# Substitutions in a nanobody directed at an S4 domain protein

The target is an RNA-binding S4 domain-containing protein from Actinomycetes.

Target sequence: MYDVTIRDDSIRLGQFLKLANLIESGAEAKEVIADGLVTVNGEVEIRRGRQLTLGDVVEVGGMSVRVAREEV

Starting nanobody, numbered sequentially along the chain: QVQLQESGGGLVQPGGSLRLSCAASGRTISDFHGSWFRQAPGKEREFVATAAARRGRKFYADSVQGRFTVSRDNAKNTVYLQMNSLKPEDTAVYYCAIREIYEGRRPYDYWGQGTQVTVSS

This is the structural model for those sequences.
Amino acid sequence: MYDVTIRDDSIRLGQFLKLANLIESGAEAKEVIADGLVTVNGEVEIRRGRQLTLGDVVEVGGMSVRVAREEV
Amino acid sequence: QVQLQESGGGLVQPGGSLRLSCAASGRTISDFHGSWFRQAPGKEREFVATAAARRGRKFYADSVQGRFTVSRDNAKNTVYLQMNSLKPEDTAVYYCAIREIYEGRRPYDYWGQGTQVTVSS
Repeated sequence: MYDVTIRDDSIRLGQFLKLANLIESGAEAKEVIADGLVTVNGEVEIRRGRQLTLGDVVEVGGMSVRVAREEV
Repeated sequence: QVQLQESGGGLVQPGGSLRLSCAASGRTISDFHGSWFRQAPGKEREFVATAAARRGRKFYADSVQGRFTVSRDNAKNTVYLQMNSLKPEDTAVYYCAIREIYEGRRPYDYWGQGTQVTVSS
């Protein structure tokens, strides 16, 4: 599992999947999330608009990443 | 409850092929994502591949991309893993796992007991 850095304090799940290169497009993100292939903090999430915050762990199809931010 | 039984493991030379099967009983698995994991001695269990329940979507770990193919046959209640171009690094116990697709569920509630794959000259 590795960290993916976001610029703000939160990000929508669909945007995060694209940022993390776990999917290639918004249409793919919508399908993958709706089909139950994504978990947030160990539970299946089906809402593309779910807000993620620092420290949240996202898993897609078995690959996991954590939401992080660079300190400034 | 769902029971999973893996089969198809064995000893094979480098460059060889094996096909693993994961037969489910107790419930129809058409609404479950089917996944393969593997664990080599002294290492953590790692993800290998997922055959999604819907839309034919498949996911692969980088280490097996292009060499392994995951598939499913819902009529036979079975998930498969075709392993080609096998390497000694692929030696592990391979586990089948399935998970529900509903919100709020924890993934991978059901696991098989594993099948040994050994790649050695």

Every structure and binding outcome described here comes from computation rather than experiment.

1. The first mutant combines p.Thr50Glu, p.Arg55Gly and p.Gly104Arg. In the starting nanobody, Thr50 of CDR2 hydrogen-bonds to the backbone of target Gly61, Arg55 forms a salt bridge with target Asp35, and Gly104 of CDR3 pairs backbone to backbone with target Val44. With these substitutions, predicted binding suffers greatly. No reliable pose emerges, possibly because three polar contacts are disturbed together. The starting design remains the reference.

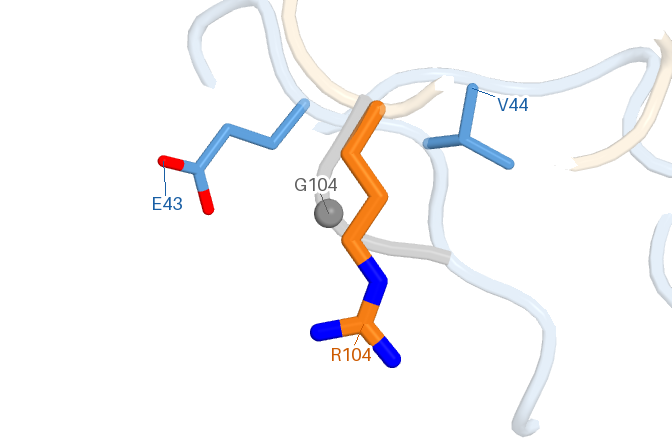
The site of p.Gly104Arg beside target Glu43 and Val44, with the old residue gray, the new one orange and target residues blue. Only one of the repeated predictions is pictured each time, with dashes for its possible hydrogen bonds; the description keeps to bonds found in a majority of the models.

2. This mutant carries p.Arg55Lys, p.Glu100Asp and p.Ile101Val. Arg55 lies against target Glu31 and Asp35, while Glu100 and Ile101 of CDR3 only graze the target. The predicted effect on binding is about neutral, and the reference stands. Lys55 forms a salt bridge with Glu31 instead of Asp35, and binder Arg105 loses its backbone bond to target Val44. Keeping a positive charge beside the acidic residues may limit the cost.

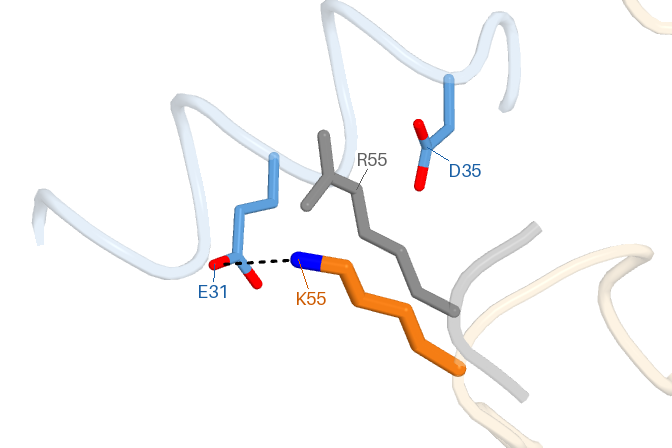
The substitution p.Arg55Lys with target Glu31 and Asp35.

3. Three substitutions fall in CDR3: p.Glu103Ser, p.Arg105Ser and p.Arg106Gly. Glu103 pairs with target Arg47 but sits near the like-charged Glu45, Arg105 bonds through its backbone to target Val44, and Arg106 scarcely reaches the target. As far as predicted binding goes, the set is beneficial and becomes the reference. Gly106 makes a backbone hydrogen bond with target Gly42, and binder Tyr102 gains one to the backbone of target Ala34. Smaller residues may let the loop settle and relieve repulsion, outweighing the lost salt bridges and the lost Val44 bond.

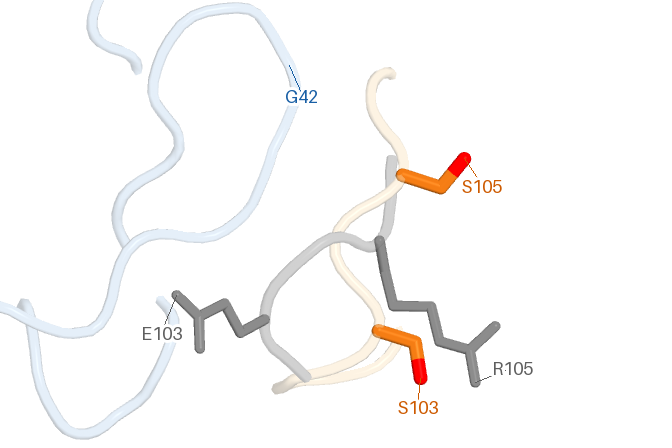
The substitutions p.Glu103Ser and p.Arg105Ser near target Gly42, with the old binder laid onto the new pose.

4. Next come p.Phe59Ile, p.Arg99Phe and p.Ile101Val. Phe59 of CDR2 rests on target Val32, Leu37, Val60 and Gly61, Arg99 of CDR3 hydrogen-bonds to the backbone of target Gly36, and Ile101 is peripheral. Modelled against the target, the mutant shows a large loss in affinity and is set aside. It has no dependable pose. Isoleucine may cover the hydrophobic patch less well than a ring, and the phenylalanine side chain cannot donate Arg99's hydrogen bond.

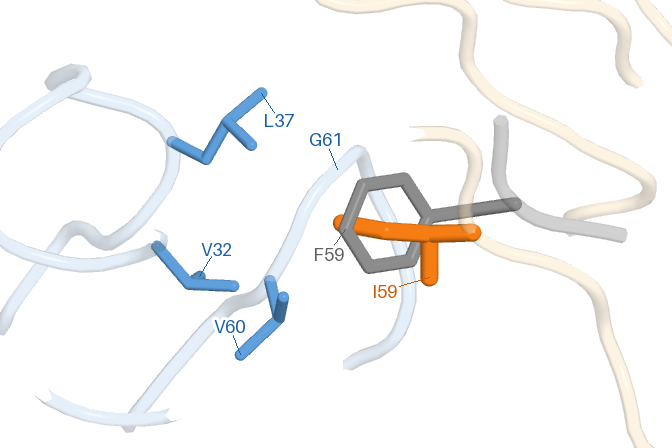
The substitution p.Phe59Ile with target Val32, Leu37, Val60 and Gly61.

5. This mutant joins p.Arg54Tyr, p.Tyr102Asp and p.Tyr108Leu. Arg54 leans on target Asp35, Tyr102 bonds to target Ala34 and lies against Gly36 and Ile46, and Tyr108 brushes target Gly61 and Gly62. According to the prediction, the changes make the binder worse at holding the target, so the reference is kept. Tyr54 still meets Asp35, but Asp102 and Leu108 make no lasting contact. Binder His33, Arg99 and Gly106 also lose hydrogen bonds, suggesting that the ring at 102 helps seat the surrounding loops.

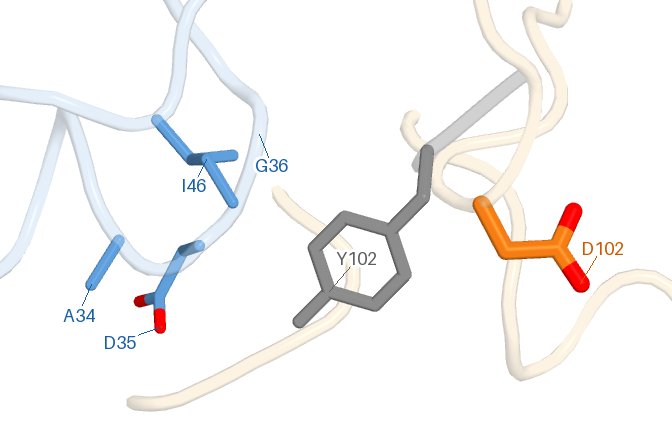
The substitution p.Tyr102Asp with target Ala34, Asp35, Gly36 and Ile46.

6. Here p.Arg55Lys accompanies p.Gly104Val. Arg55 bridges to target Asp35, and Gly104 now lies loosely along target Gly42 to Val44. The pair is likely a setback for predicted binding and is dropped. Lys55 again turns to target Glu31, while binder His33, Arg54 and Tyr102 each lose a contact. Since lysine was tolerated in mutant 2, suspicion falls on valine, whose branched side chain may constrain the loop, although the two backgrounds differ.

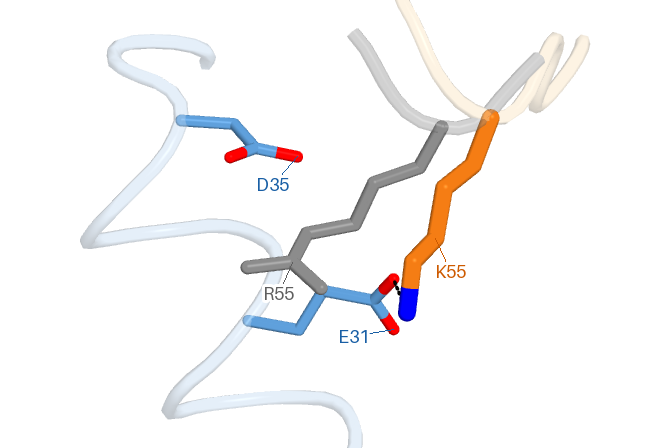
The substitution p.Arg55Lys shown against target Glu31 and Asp35.

7. The substitutions are p.His33Tyr, p.Arg55His and p.Gly104Leu. His33 of CDR1 hydrogen-bonds to the backbone of target Asp35 and Gly36 and rests on Leu37, Arg55 pairs with Asp35, and Gly104 skims target Val44. Predicted binding suffers severely, and the reference is unchanged. The model finds no convincing pose. Tyrosine may be too long for the site of His33, a mostly neutral histidine is a poor partner for aspartate, and leucine adds bulk to the loop.

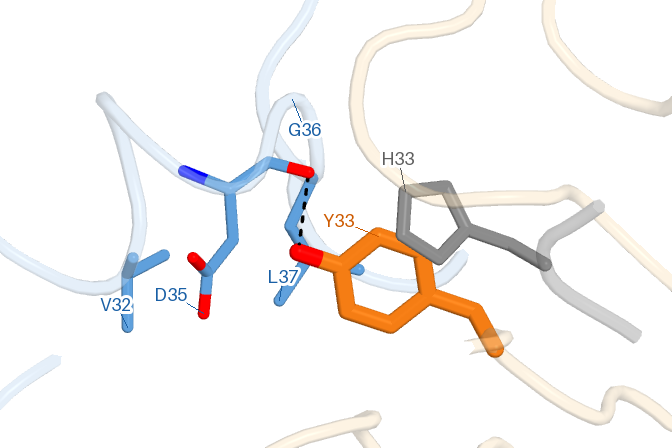
The substitution p.His33Tyr with target Val32, Asp35, Gly36 and Leu37.

8. This mutant carries p.Thr28Ser, p.Arg57Tyr and p.Tyr108Pro. Thr28 makes no sustained contact and Tyr108 very little, whereas Arg57 of CDR2 forms salt bridges with target Glu28 and Glu31 and touches Val32. The computed effect on binding is favorable, and all three enter the reference. Tyr57 lies against Glu28 and Val32 and hydrogen-bonds to Glu31, while binder Gly104 regains its backbone bond with target Val44. Some other contacts lapse, but a ring with a polar tip plausibly suits this partly hydrophobic, partly acidic helix. Its share of the gain is not isolated.

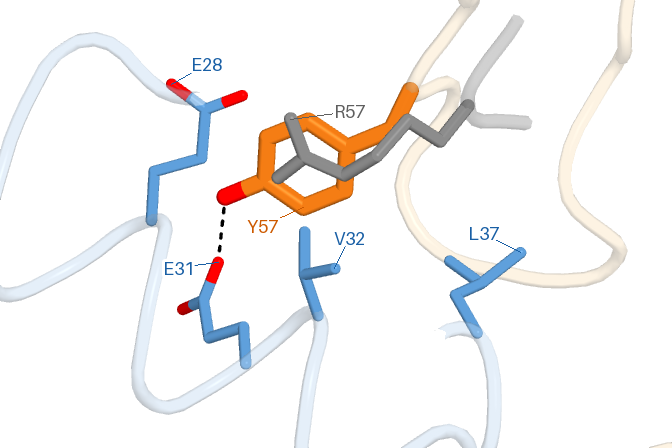
The substitution p.Arg57Tyr with target Glu28, Glu31, Val32 and Leu37.

9. The reversion p.Tyr57Arg comes with p.Ile101Val and p.Ser103Asp. Tyr57 engages target Glu28, Glu31 and Val32, while Ile101 and Ser103 touch the target only lightly. For predicted binding, the combination is strongly detrimental and is not kept. No pose is well defined. Earlier designs held a pose with Arg57, Val101 and even an acid at 103, so the cause may lie in the combination or the altered CDR3 background.

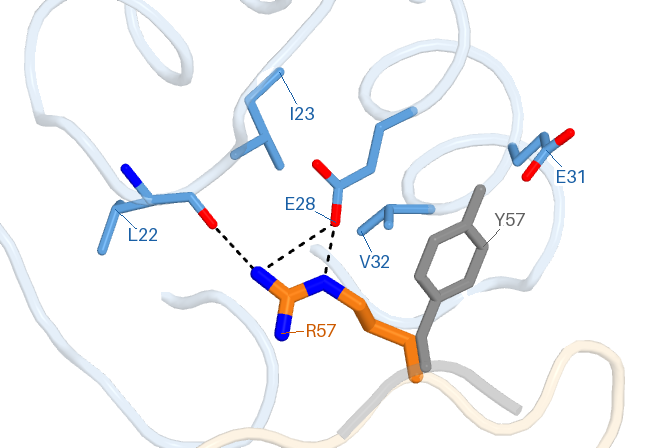
The substitution p.Tyr57Arg with target Leu22, Ile23, Glu28, Glu31 and Val32.

10. This mutant combines p.Phe59Asn, p.Gly104Trp and p.Ser105Leu. Phe59 covers the hydrophobic patch around target Leu37, Gly104 bonds to the backbone of target Val44, and Ser105 grazes the same stretch. Set against the target, it shows a steep fall in predicted affinity and is discarded. The pose becomes uncertain. Asparagine is probably too small and polar for the patch, and two bulky residues may obstruct the close approach of CDR3.

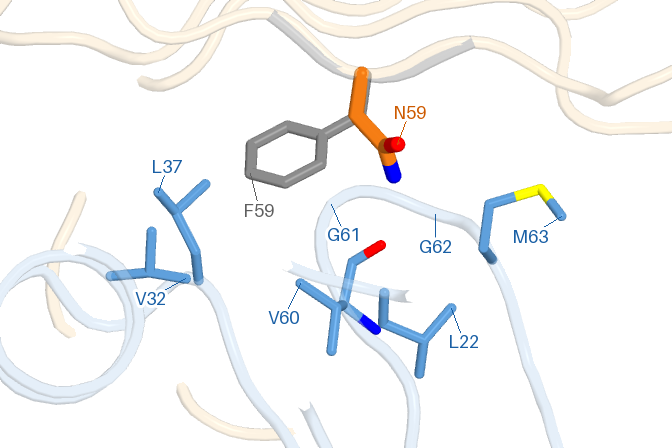
The substitution p.Phe59Asn with target Val32, Leu37, Val60 and their neighbors, the mutant laid onto the earlier design's pose.

11. The pair p.Arg54Phe and p.Ser103Gly follows. Arg54 now forms a salt bridge with target Asp35, and Ser103 just reaches target Val44. The prediction makes this binder far worse at holding the target, leaving the reference in place. No trustworthy pose is found. The lost charge may matter, but mutant 5 held a pose with tyrosine at 54, so extra flexibility from Gly103 may also contribute.

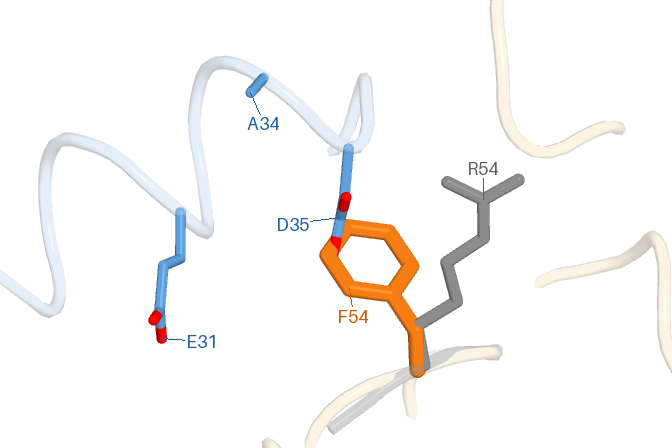
The substitution p.Arg54Phe near target Glu31, Ala34 and Asp35, the mutant laid onto the earlier design's pose.

12. This mutant brings together p.Arg54Tyr, p.Arg55Ser and p.Gly106Asp. Both arginines pair with target Asp35, and Gly106 bonds to the backbone of target Gly42. The set is expected to be a setback for binding and is not adopted. Tyr54 and Ser55 hydrogen-bond to Asp35, and Asp106 to target Thr39. However, Asp106 sits near target Glu59, and binder Gly104 loses its bond to target Val44. The new hydrogen bonds apparently fail to repay the lost salt bridges and added repulsion.

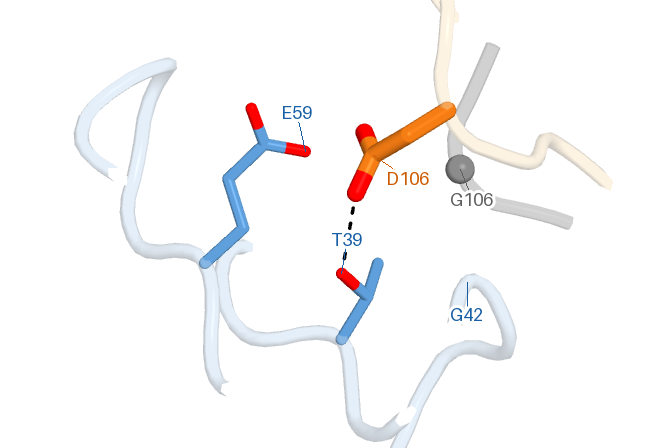
The substitution p.Gly106Asp with target Thr39, Gly42 and Glu59.

13. The substitutions are p.Lys58Thr in CDR2 and p.Pro107Ser in CDR3. Neither old residue holds a persistent contact with the target in the reference. Predicted binding improves, and this mutant becomes the reference. The new residues make no lasting contact either, and binder His33 stops packing against target Asp35. The contacts do not explain the gain, which might reflect loop conformation.

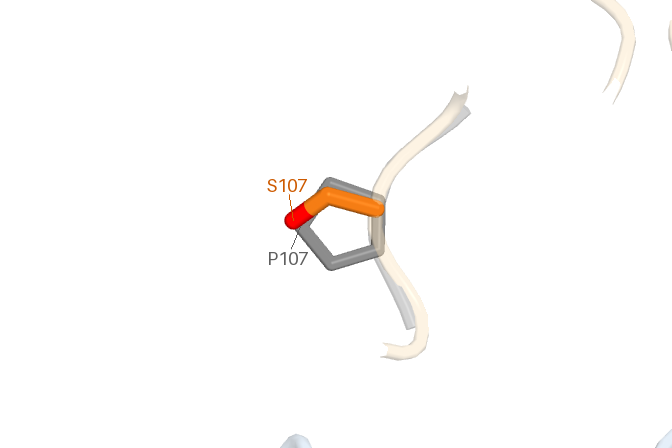
The substitution p.Pro107Ser, with no target residue close enough to be drawn.

14. This mutant carries p.Arg54Lys, p.Arg99Lys and p.Gly106Ala. Arg54 rests on target Asp35, while Arg99 and Gly106 hydrogen-bond to the backbone of target Gly36 and Gly42, respectively. The modelled effect on binding is detrimental, and the reference stays. Lys99 keeps its bond, but Lys54 hardly reaches Asp35, and Ala106 touches target Thr39 and Gly42 without the backbone bond. Even a methyl group may hinder that pairing.

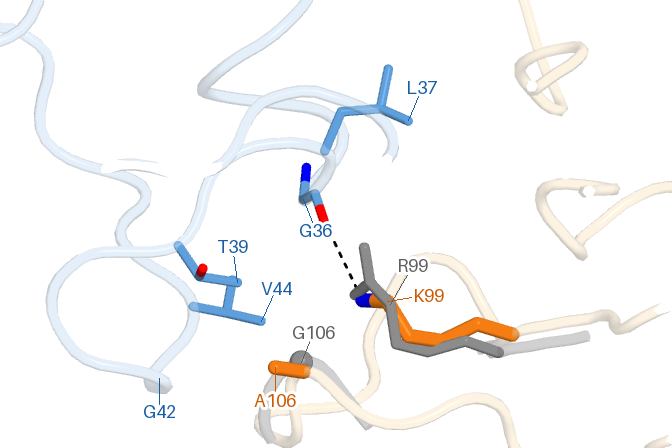
The substitutions p.Gly106Ala and p.Arg99Lys with target Gly36, Leu37, Thr39, Gly42 and Val44.

15. Here p.Tyr57Phe, p.Phe59Trp and p.Arg99Gln are combined. Tyr57 hydrogen-bonds to target Glu31, Phe59 occupies the hydrophobic patch, and Arg99 bonds to target Gly36. As far as computed binding goes, the set is highly detrimental and is left behind. Phe57 lacks the hydroxyl for Glu31, though Gln99 preserves its bond. Trp59 adds contacts with target Leu22 and Met63, yet binder Ala52 and Arg54 lose packing and Arg55 loses its bridge to target Asp35. The larger ring may displace the rest of CDR2.

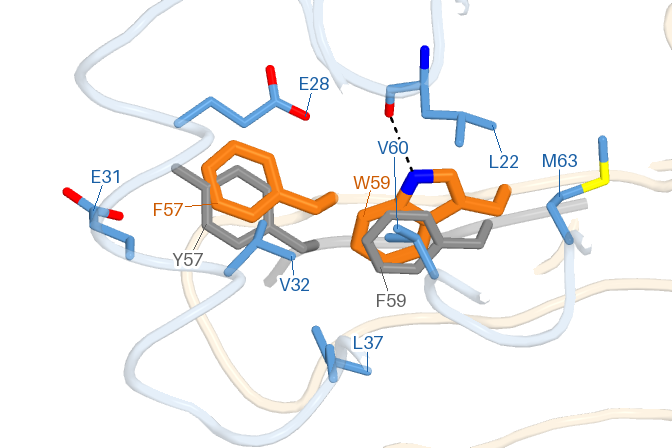
The substitutions p.Phe59Trp and p.Tyr57Phe with target Leu22, Glu28, Glu31, Val32, Leu37, Val60 and Met63.

16. This mutant pairs p.Tyr57Trp with p.Ser105Thr. Tyr57 lies on target Glu28 and Val32 and bonds to Glu31, while Ser105 skims target Gly42 to Val44. Modelled against the target, it shows a loss in affinity and is not retained. Trp57 extends to target Leu37 but makes no hydrogen bond to Glu31, and Thr105 remains peripheral. Broader packing seems not to replace the tyrosine hydroxyl.

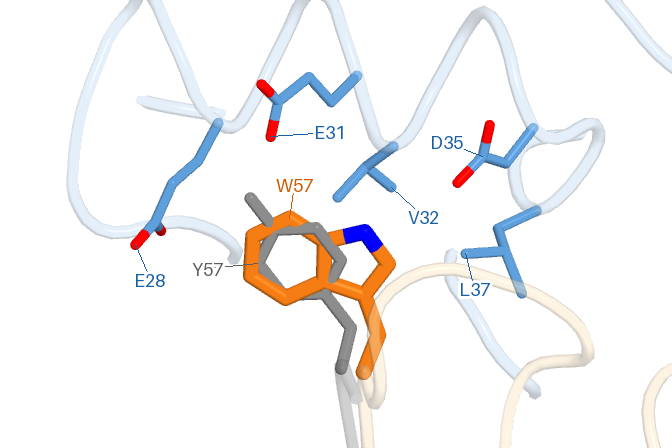
The substitution p.Tyr57Trp with target Glu28, Glu31, Val32, Asp35 and Leu37.

The best design is mutant 13, with a confidently modelled interface and far better predicted binding than the start. It carries p.Thr28Ser, p.Arg57Tyr, p.Lys58Thr, p.Glu103Ser, p.Arg105Ser, p.Arg106Gly, p.Pro107Ser and p.Tyr108Pro.

Final sequence: QVQLQESGGGLVQPGGSLRLSCAASGRSISDFHGSWFRQAPGKEREFVATAAARRGYTFYADSVQGRFTVSRDNAKNTVYLQMNSLKPEDTAVYYCAIREIYSGSGSPDYWGQGTQVTVSS

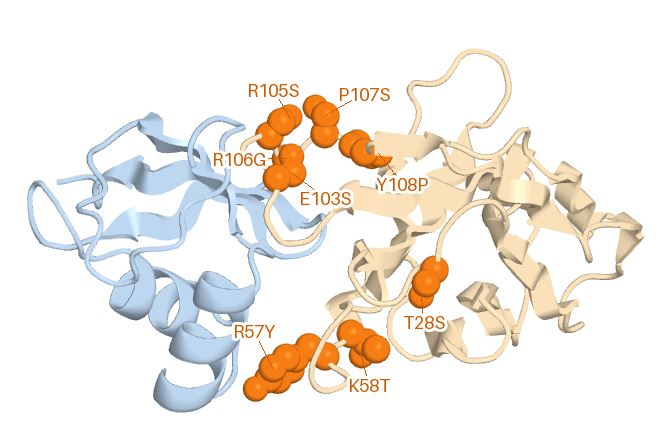
The final complex, with the target pale blue, the binder pale orange and side chains that differ from the start as orange spheres.

The predictions favor a binder that covers the target's hydrophobic patch with moderately sized rings: Phe59 over Val32, Leu37 and Val60, and framework Phe47 over Gly61 to Met63. Along the target's acidic helix, they favor arginines at binder positions 54 and 55 near Asp35, and Tyr57, which combines packing with a hydrogen bond to Glu31. Binder His33, Thr50 and Arg99 supply hydrogen bonds to the backbone of target Asp35, Gly61 and Gly36, respectively. In CDR3, glycines at 104 and 106, with serines beside them, suit backbone pairing with target Val44 and Gly42.

Because every mutant changes several residues, the cautions are inferences. The predictions disfavor added bulk at binder positions 33, 104 and 106, removal of the ring at 102, replacement of Phe59 by smaller or larger residues, loss of the Tyr57 hydroxyl, and acidic side chains close to the target's glutamates.